Redesigning a nanobody against the bacterial protein ENN18_04620

The target is ENN18_04620, a small bacterial protein of the UPF0235 family.

Target sequence: MFLQPSTDGVLLRVYVQPKASREGIAGYHGDALKIRLKAPPVEGEANAACIRFLASLFGLPQTNLSIKTGHKSRLKLIEMEGVSIEEIRKVIVAQPALSS

The site spans two helical stretches and their adjoining loops, mixing greasy side chains with charged ones and exposed backbone. The binder is a nanobody, a single antibody domain with three binding loops, CDR1 to CDR3.

Starting nanobody: QVQLVESGGGLVQAGDSLTLSCAASGRTDSIYYMGWFRQHPGKEREFVASIMVSSDSTYYADSVKGRFTISRDDVKNMVYLQMNSLKPEDTAVYYCAALVSSRGGDEYIFQLYWGQGTQVTVSS

A model of the two together, with the target as the first chain:
């Protein structure tokens, strides 16, 4: 599953699709949550956009989020500190489209 | 299908307090969180504070912890930002935000809705 608890918060596995016309959650890519970003496929810009999008999505300060792995990859592991897995699950997995 | 209207901005002196309000209307039963972001001139919008609708859990940017308090009134679909001990660096346009689910064809899409913004100016 793309969402797992960690010592300090929650781990989220994402697959980033850059150069999108709009930003949003776009289903799954394997066991990762697929997200679309407007940013170009340039490491620094795509990584910054990923953090900004996820922070906005979950209502968290950007400083609570970090890329643990996948800085140069579309497949990234994101750590989100100071948040419960139950709250994150309600945003992501409570919706019927994502549960199927 | 959610409309957000901010109020309470203005010009104040350093050390003063202000309360921002945001009224949500429309499909408010689908709101997962409400919050506040701000935008300094020439910079990107930054997170200020949020409150989760289901749990009332609150989150704050480090720069405002201890000075700002977010709260909500679920009967009125209002969210408030109490801003105390204001500093010149708090000068920004403040935006109310709400995360809402919506249906896009056969999928649910989470969409962040924004208000029009309210100016807060803190003079020294």
């Amino acid at each position: 599953m793309f969402l797992q608890p960690s010592t300090d918060g929650v781990l989220l596995r994402v697959y980033v699709q850059p150069k999108a016309s709009r930003e949003g959650i776009a289903g799954y890519h394997g066991d990762a949550l697929k997200i679309r970003l407007k940013a170009p496929p340039v490491e620094g810009e795509a990584n910054a956009a990923c953090i900004r999008f996820l922070a906005s999505l979950f209502g968290l300060p950007q400083t609570n989020l970090s890329i643990k792995t996948g800085h140069k990859s579309r497949l990234k592991l994101i750590e989100m500190e100071g948040v419960s897995i139950e709250e994150i699950r309600k945003v992501i997995v409570a919706q019927p489209a994502l549960s199927s | 299908q959610v409309q957000l209207v901010e109020s309470g901005g203005g010009l104040v002196q350093a050390g003063d307090s202000l309360t921002l309000s945001c009224a949500a209307s429309g499909r408010t039963d689908s709101i997962y969180y409400m919050g506040w972001f701000r935008q300094h001139p020439g910079k990107e919008r930054e997170f200020v504070a949020s409150i989760m609708v289901s749990s009332d859990s609150t989150y704050y940017a480090d720069s405002v912890k201890g000075r700002f308090t977010i709260s909500r009134d679920d009967v009125k679909n209002m969210v408030y930002l109490q801003m105390n001990s204001l500093k010149p660096e708090d000068t920004a346009v403040y935006y109310c935000a709400a995360l809402v689910s919506s249906r896009g064809g056969d999928e649910y899409i989470f969409q962040l809705y924004w208000g029009q913004g309210t100016q807060v100016t803190v003079s020294s």

Numbering runs sequentially along each chain and follows no antibody scheme. All mutations are in the nanobody, and target residues are marked as such. Every structure and binding effect here is computed by a prediction model, with nothing measured in a laboratory. Each round is compared with the baseline, the best design up to that point.

Round 1. Problem: What do p.Ser54Glu in CDR2 and p.Ile109Gln in CDR3 do together? Solution: The pair is predicted to be neutral, so the baseline stays. Ser54's hydrogen bond to target Lys90 becomes a salt bridge, and Gln109 rests on target Pro96, where isoleucine had no steady partner. New contacts do not guarantee a net gain.

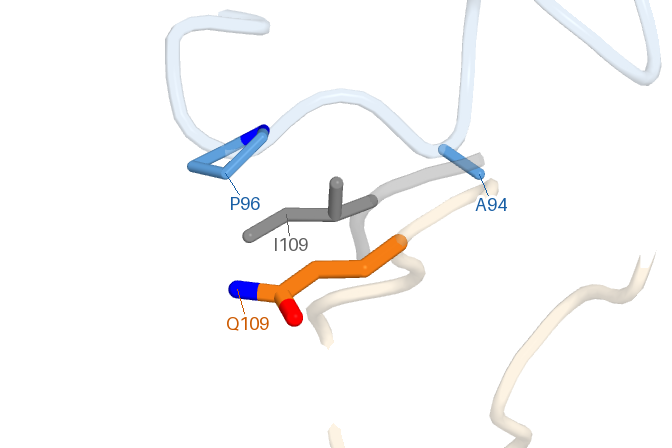
p.Ile109Gln near target Ala94 and Pro96, with the old side chain gray, the new one orange and target residues blue. In every panel, a dashed line is a polar contact in that particular model; a bond that most other predictions lack is treated as absent in the text.

Round 2. Problem: How do p.Ser50Lys and p.Ser54Met in CDR2 fare with p.Tyr108Asp in CDR3? Solution: Predicted affinity falls, and the model cannot place the variant reliably. In the baseline, Ser50 hydrogen-bonds to the backbone of target Gly59, Ser54 bonds to target Lys90, and Tyr108 lies against target Pro96. Lysine may crowd the first spot, but any of the three could be responsible.

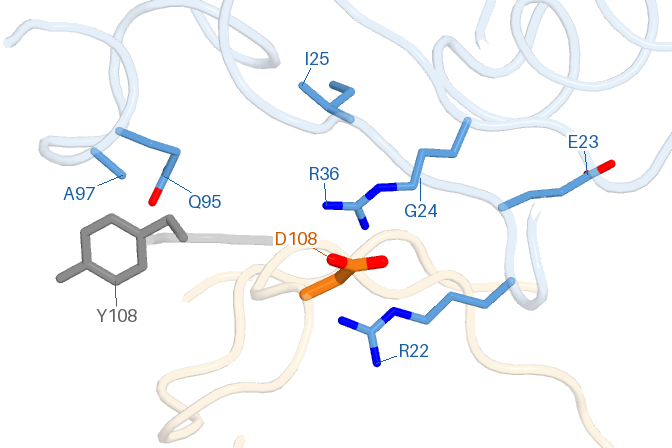
p.Tyr108Asp overlaid on the earlier pose, near target Arg22, Ile25 and Gln95.

Round 3. Problem: What about p.Ser50Val and p.Ser57Arg in CDR2, plus p.Glu107Gln in CDR3? Solution: This variant is predicted to bind more weakly, and its placement is uncertain. Valine lacks the hydroxyl that Ser50 offers target Gly59, and arginine is much bulkier than Ser57, which bonds to target Glu87. Glu107 has no steady contact to lose. Their effects cannot be separated.

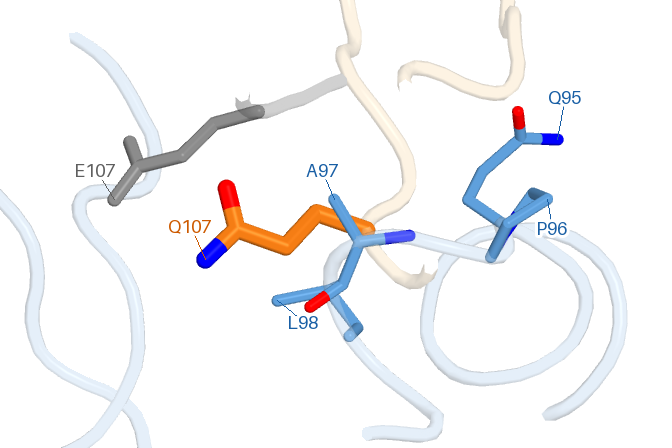
p.Glu107Gln overlaid on the earlier pose, near target Gln95, Pro96 and Leu98.

Round 4. Problem: What follows from p.Tyr33Gly in CDR1 and p.Phe110Tyr in CDR3? Solution: The pair comes out behind in the prediction, without a dependable pose. Glycine removes a side chain that bonds to the backbone of target Ser56 and covers target Phe58 and Gly59. Tyrosine adds a polar hydroxyl to a ring lying against target Val91, Ile92 and Gln95. Either could be costly.

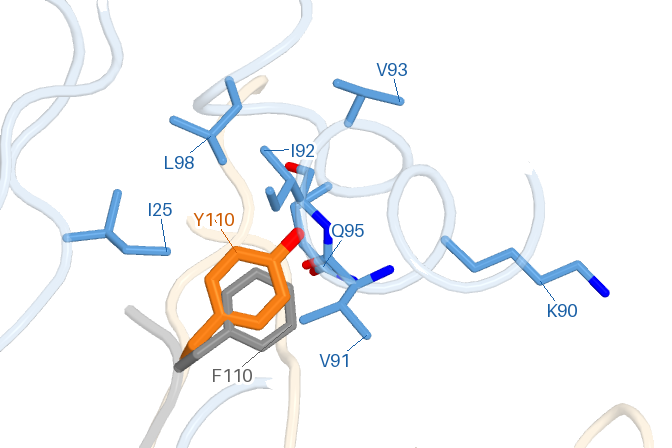
p.Phe110Tyr overlaid on the earlier pose, near target Val91, Ile92 and Gln95.

Round 5. Problem: How does p.Met52Arg in CDR2 combine with p.Tyr108Leu and p.Phe110Leu in CDR3? Solution: Predicted affinity rises, and all three enter the baseline. Met52 only grazed the target, whereas Arg52 hydrogen-bonds to the backbone of target Phe58. Leu108 meets target Gln95 in place of Pro96, and Leu110 settles on target Leu57. A new donor and slimmer hydrophobic side chains may both help, though none is tested alone here.

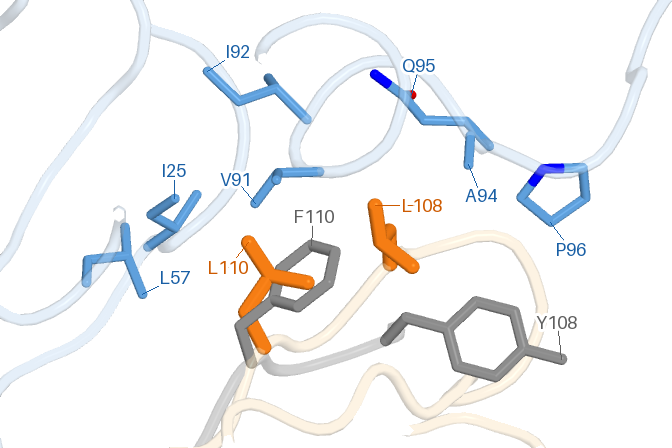
p.Phe110Leu and p.Tyr108Leu with target Leu57, Ile92, Gln95 and Pro96.

Round 6. Problem: What happens with p.Arg52Gly in CDR2 and p.Asp106Glu in CDR3? Solution: They are predicted to destabilize the complex severely, leaving no trustworthy pose. Glycine cannot reproduce arginine's bond to target Phe58, while Asp106 only brushes target Pro96. Losing the arginine is the likelier cause, although the pairing leaves that unproven.

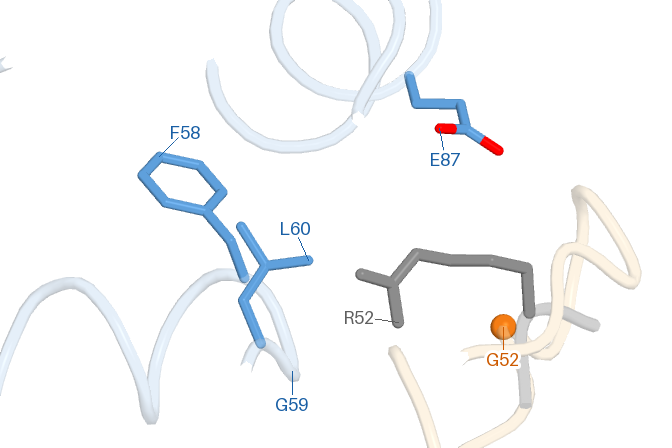
p.Arg52Gly beside target Phe58, Gly59 and Glu87.

Round 7. Problem: What does p.Ser50Gly in CDR2 do alone? Solution: Predicted affinity falls sharply, and the docking becomes uncertain. Glycine cannot crowd anything, but it deletes the hydroxyl facing target Gly59. Since the lysine and valine variants also lack that group, the hydrogen bond probably matters.

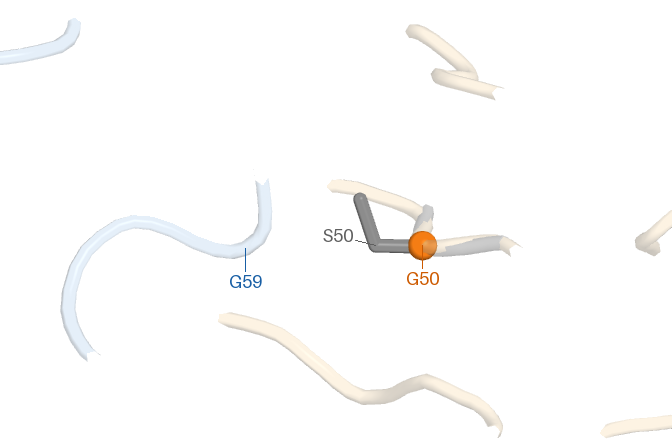
p.Ser50Gly overlaid on the earlier pose, beside target Gly59.

Round 8. Problem: How does p.Tyr32Met in CDR1 fare? Solution: The mutant is predicted to bind far more weakly, with no reliable placement. Tyr32 lies against target Glu87 and Val91 on a helix. Methionine is hydrophobic but flexible, and may be a poor substitute for a broad, rigid ring.

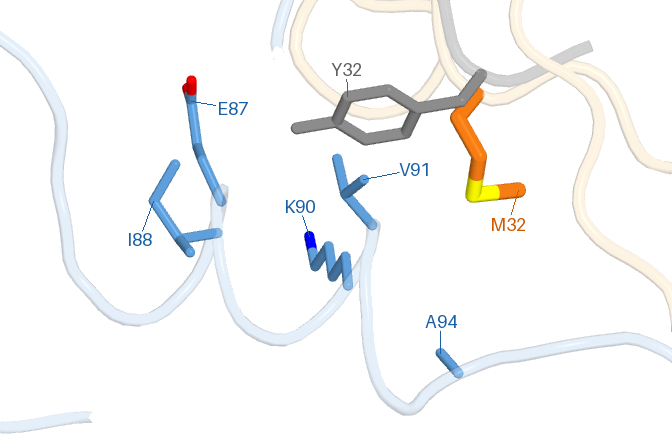
p.Tyr32Met near target Glu87, Ile88 and Val91.

Round 9. Problem: What is the effect of p.Leu110Asp in CDR3? Solution: It is predicted to be strongly deleterious, and no convincing pose emerges. Leu110 nestles against target Leu57. Aspartate would put a charge on that greasy surface, probably shedding water with nothing to compensate.

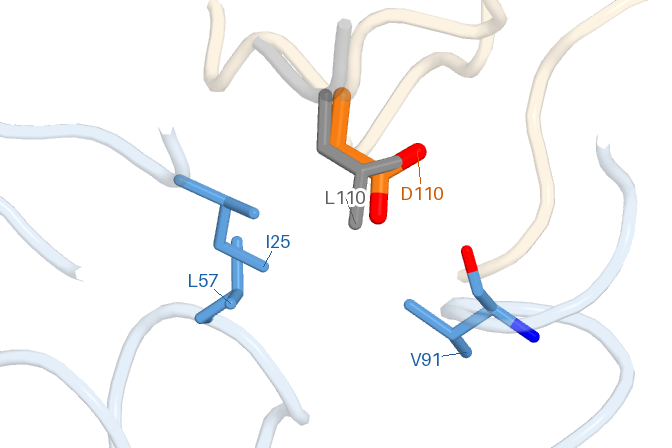
p.Leu110Asp overlaid on the earlier pose, near target Ile25, Leu57 and Val91.

Round 10. Problem: What comes of p.Asp56Gly in CDR2 with p.Gly104Arg and p.Glu107Ile in CDR3? Solution: The trio comes out far behind in the prediction, its pose unresolved. None of the original residues holds a steady contact, so the contacts do not explain the loss. Altered loop shape or charge might.

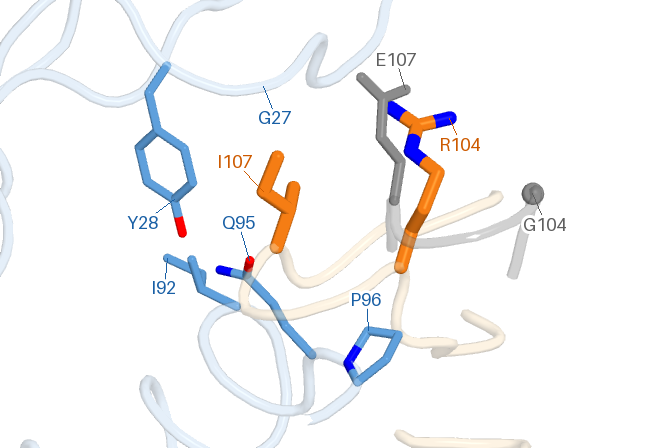
p.Glu107Ile and p.Gly104Arg overlaid on the earlier pose, near target Tyr28, Ile92 and Pro96.

Round 11. Problem: How about p.Tyr32Phe in CDR1? Solution: Predicted affinity falls, though less than with methionine. The ring keeps target Val91 but trades target Glu87 for Lys90. Added packing by Leu99 on target Val91, and by Leu110 on target Ile25 and Ile92, does not make up the difference. Both ring and hydroxyl seem to count.

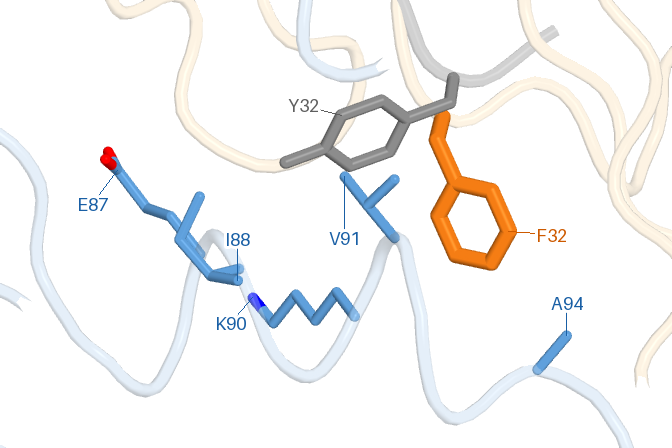
p.Tyr32Phe near target Glu87, Lys90 and Val91.

Round 12. Problem: What does p.Tyr33Ile do in CDR1? Solution: It is predicted to destabilize the complex greatly, and the model finds no firm pose. Tyr33 bonds to the backbone of target Ser56 and Gly59 while covering target Leu57 through Gly59. Isoleucine, like glycine earlier, has neither ring nor hydroxyl, suggesting that greasiness alone is insufficient.

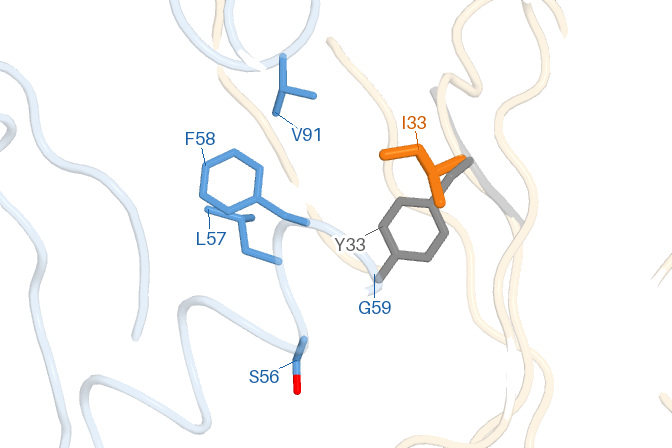
p.Tyr33Ile overlaid on the earlier pose, near target Ser56, Phe58 and Gly59.

Round 13. Problem: How does p.Ile109Gln in CDR3 behave alone? Solution: The design is predicted to bind much more tightly and becomes the baseline. Neither side chain has a steady target contact. Elsewhere, Tyr32 gains target Ile88 and Ile92, Tyr33 bonds to the backbone of target Leu57, and Tyr59 leaves target Val83. The benefit looks indirect, perhaps through CDR3 shape. Round 1 included this mutation without gain, in a different background and alongside another change.

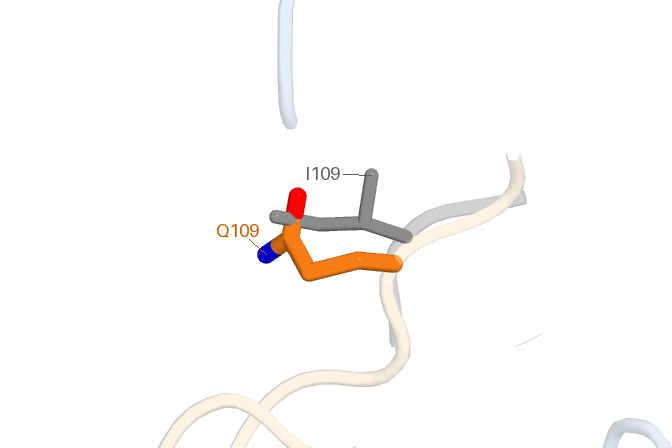
p.Ile109Gln with the old binder overlaid on the new pose, and no target residue close enough to draw.

Round 14. Problem: What do p.Ser101Glu and p.Arg103Tyr do in CDR3? Solution: Predicted affinity falls steeply. Ser101 bonded to the backbone of target Val91 and touched target Ile92, while Arg103 skimmed target Gln95 through Leu98. Neither replacement holds a contact. The pose shifts, and Tyr32 and Tyr33 lose their recent gains. New contacts, including a salt bridge from nanobody Arg52 to target Glu87, do not compensate.

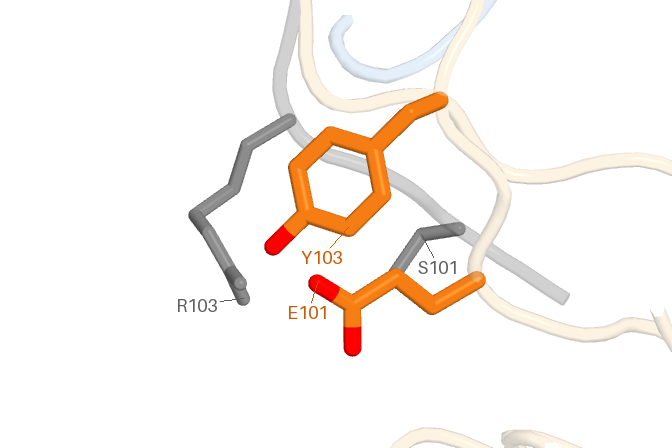
p.Arg103Tyr and p.Ser101Glu with the old binder overlaid on the new pose, and no target residue close enough to draw.

Round 15. Problem: What about p.Gly104Arg in CDR3 by itself? Solution: The prediction puts it far behind the baseline. Neither residue steadily touches the target, yet round 13's changes reverse: Tyr32 and Tyr33 lose their added contacts, and Tyr59 returns to target Val83. Glycine may permit a loop conformation that arginine disfavors, which could also contribute to round 10.

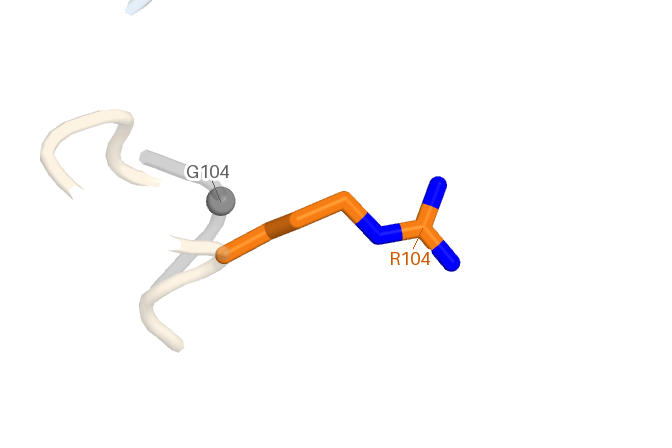
p.Gly104Arg with the old binder overlaid on the new pose, and no target residue close enough to draw.

Round 16. Problem: How do p.Ser57Asp in CDR2 and p.Leu112Gln in CDR3 fare? Solution: They are predicted to be beneficial, and both join the baseline. Gln112 keeps leucine's contact with target Leu57 and adds a hydrogen bond to the backbone of target Ser56. Asp57 sits near the like charge of target Glu87, which serine scarcely touched. Glutamine is the more plausible contributor, but neither is isolated.

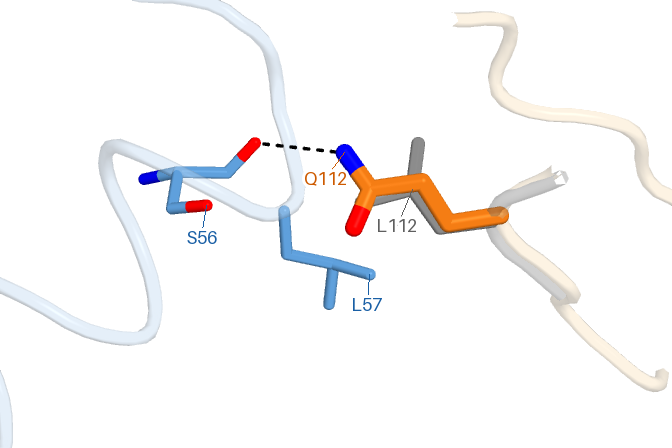
p.Leu112Gln beside target Ser56 and Leu57.

Round 17. Problem: What results from p.Tyr32Trp in CDR1 with p.Ser55Thr and p.Tyr59Asp in CDR2? Solution: The variant is predicted to bind far more weakly and cannot be placed with confidence. Tryptophan may overfill Tyr32's seat on target Glu87, Ile88, Val91 and Ile92. Threonine could disturb Ser55's bonds to target Glu87. Aspartate removes a tyrosine that covers target Leu60 and bonds to the backbone of target Gly82. Any of these could contribute.

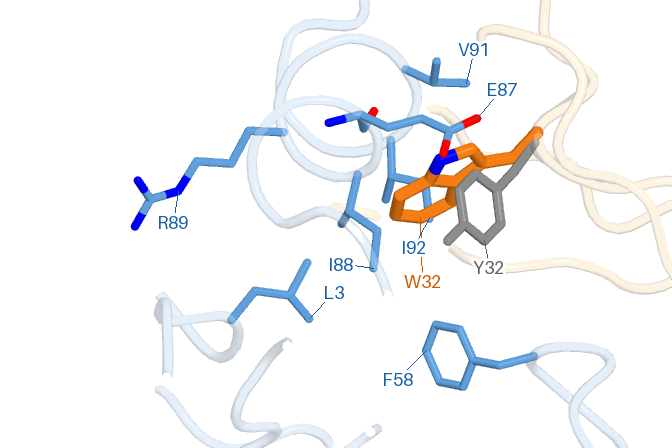
p.Tyr32Trp overlaid on the earlier pose, near target Glu87, Ile88, Val91 and Ile92.

The best design comes from round 16 and is predicted to bind much more tightly than the start, with a confidently modelled interface. It carries p.Met52Arg, p.Ser57Asp, p.Tyr108Leu, p.Ile109Gln, p.Phe110Leu and p.Leu112Gln.

Final nanobody: QVQLVESGGGLVQAGDSLTLSCAASGRTDSIYYMGWFRQHPGKEREFVASIRVSSDDTYYADSVKGRFTISRDDVKNMVYLQMNSLKPEDTAVYYCAALVSSRGGDELQLQQYWGQGTQVTVSS

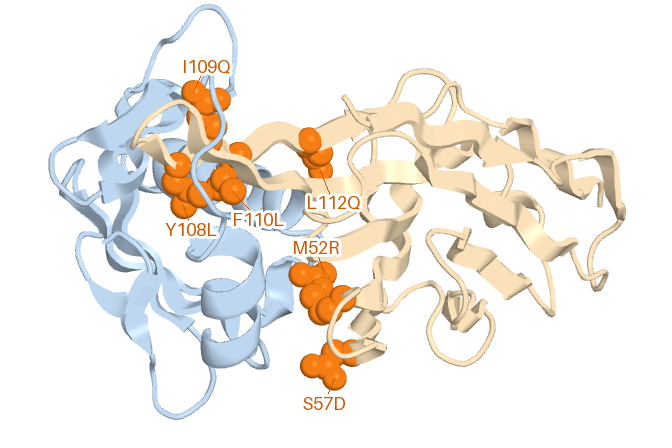
The final complex, with the target pale blue, the nanobody pale orange and the changed side chains as orange spheres.

What does this target want? The predictions favor hydrogen-bond donors along the exposed backbone of target Ser56 through Gly59, supplied by Tyr33, Ser50, Arg52 and Gln112. They favor Tyr32 against the target helix bearing Glu87 to Ile92, with Ser55 and Ser101 adding small polar anchors. Hydrophobic side chains suit positions 108 and 110, where leucines finally meet target Phe2, Ile25 and Ile92. Just outside the contact surface, the predictions prefer Gly104 and, in the later background, Gln109.

They disfavor removing the hydroxyl at 50, replacing either CDR1 tyrosine, putting a negative charge at 110, or assuming that a loop residue without contacts is free to change.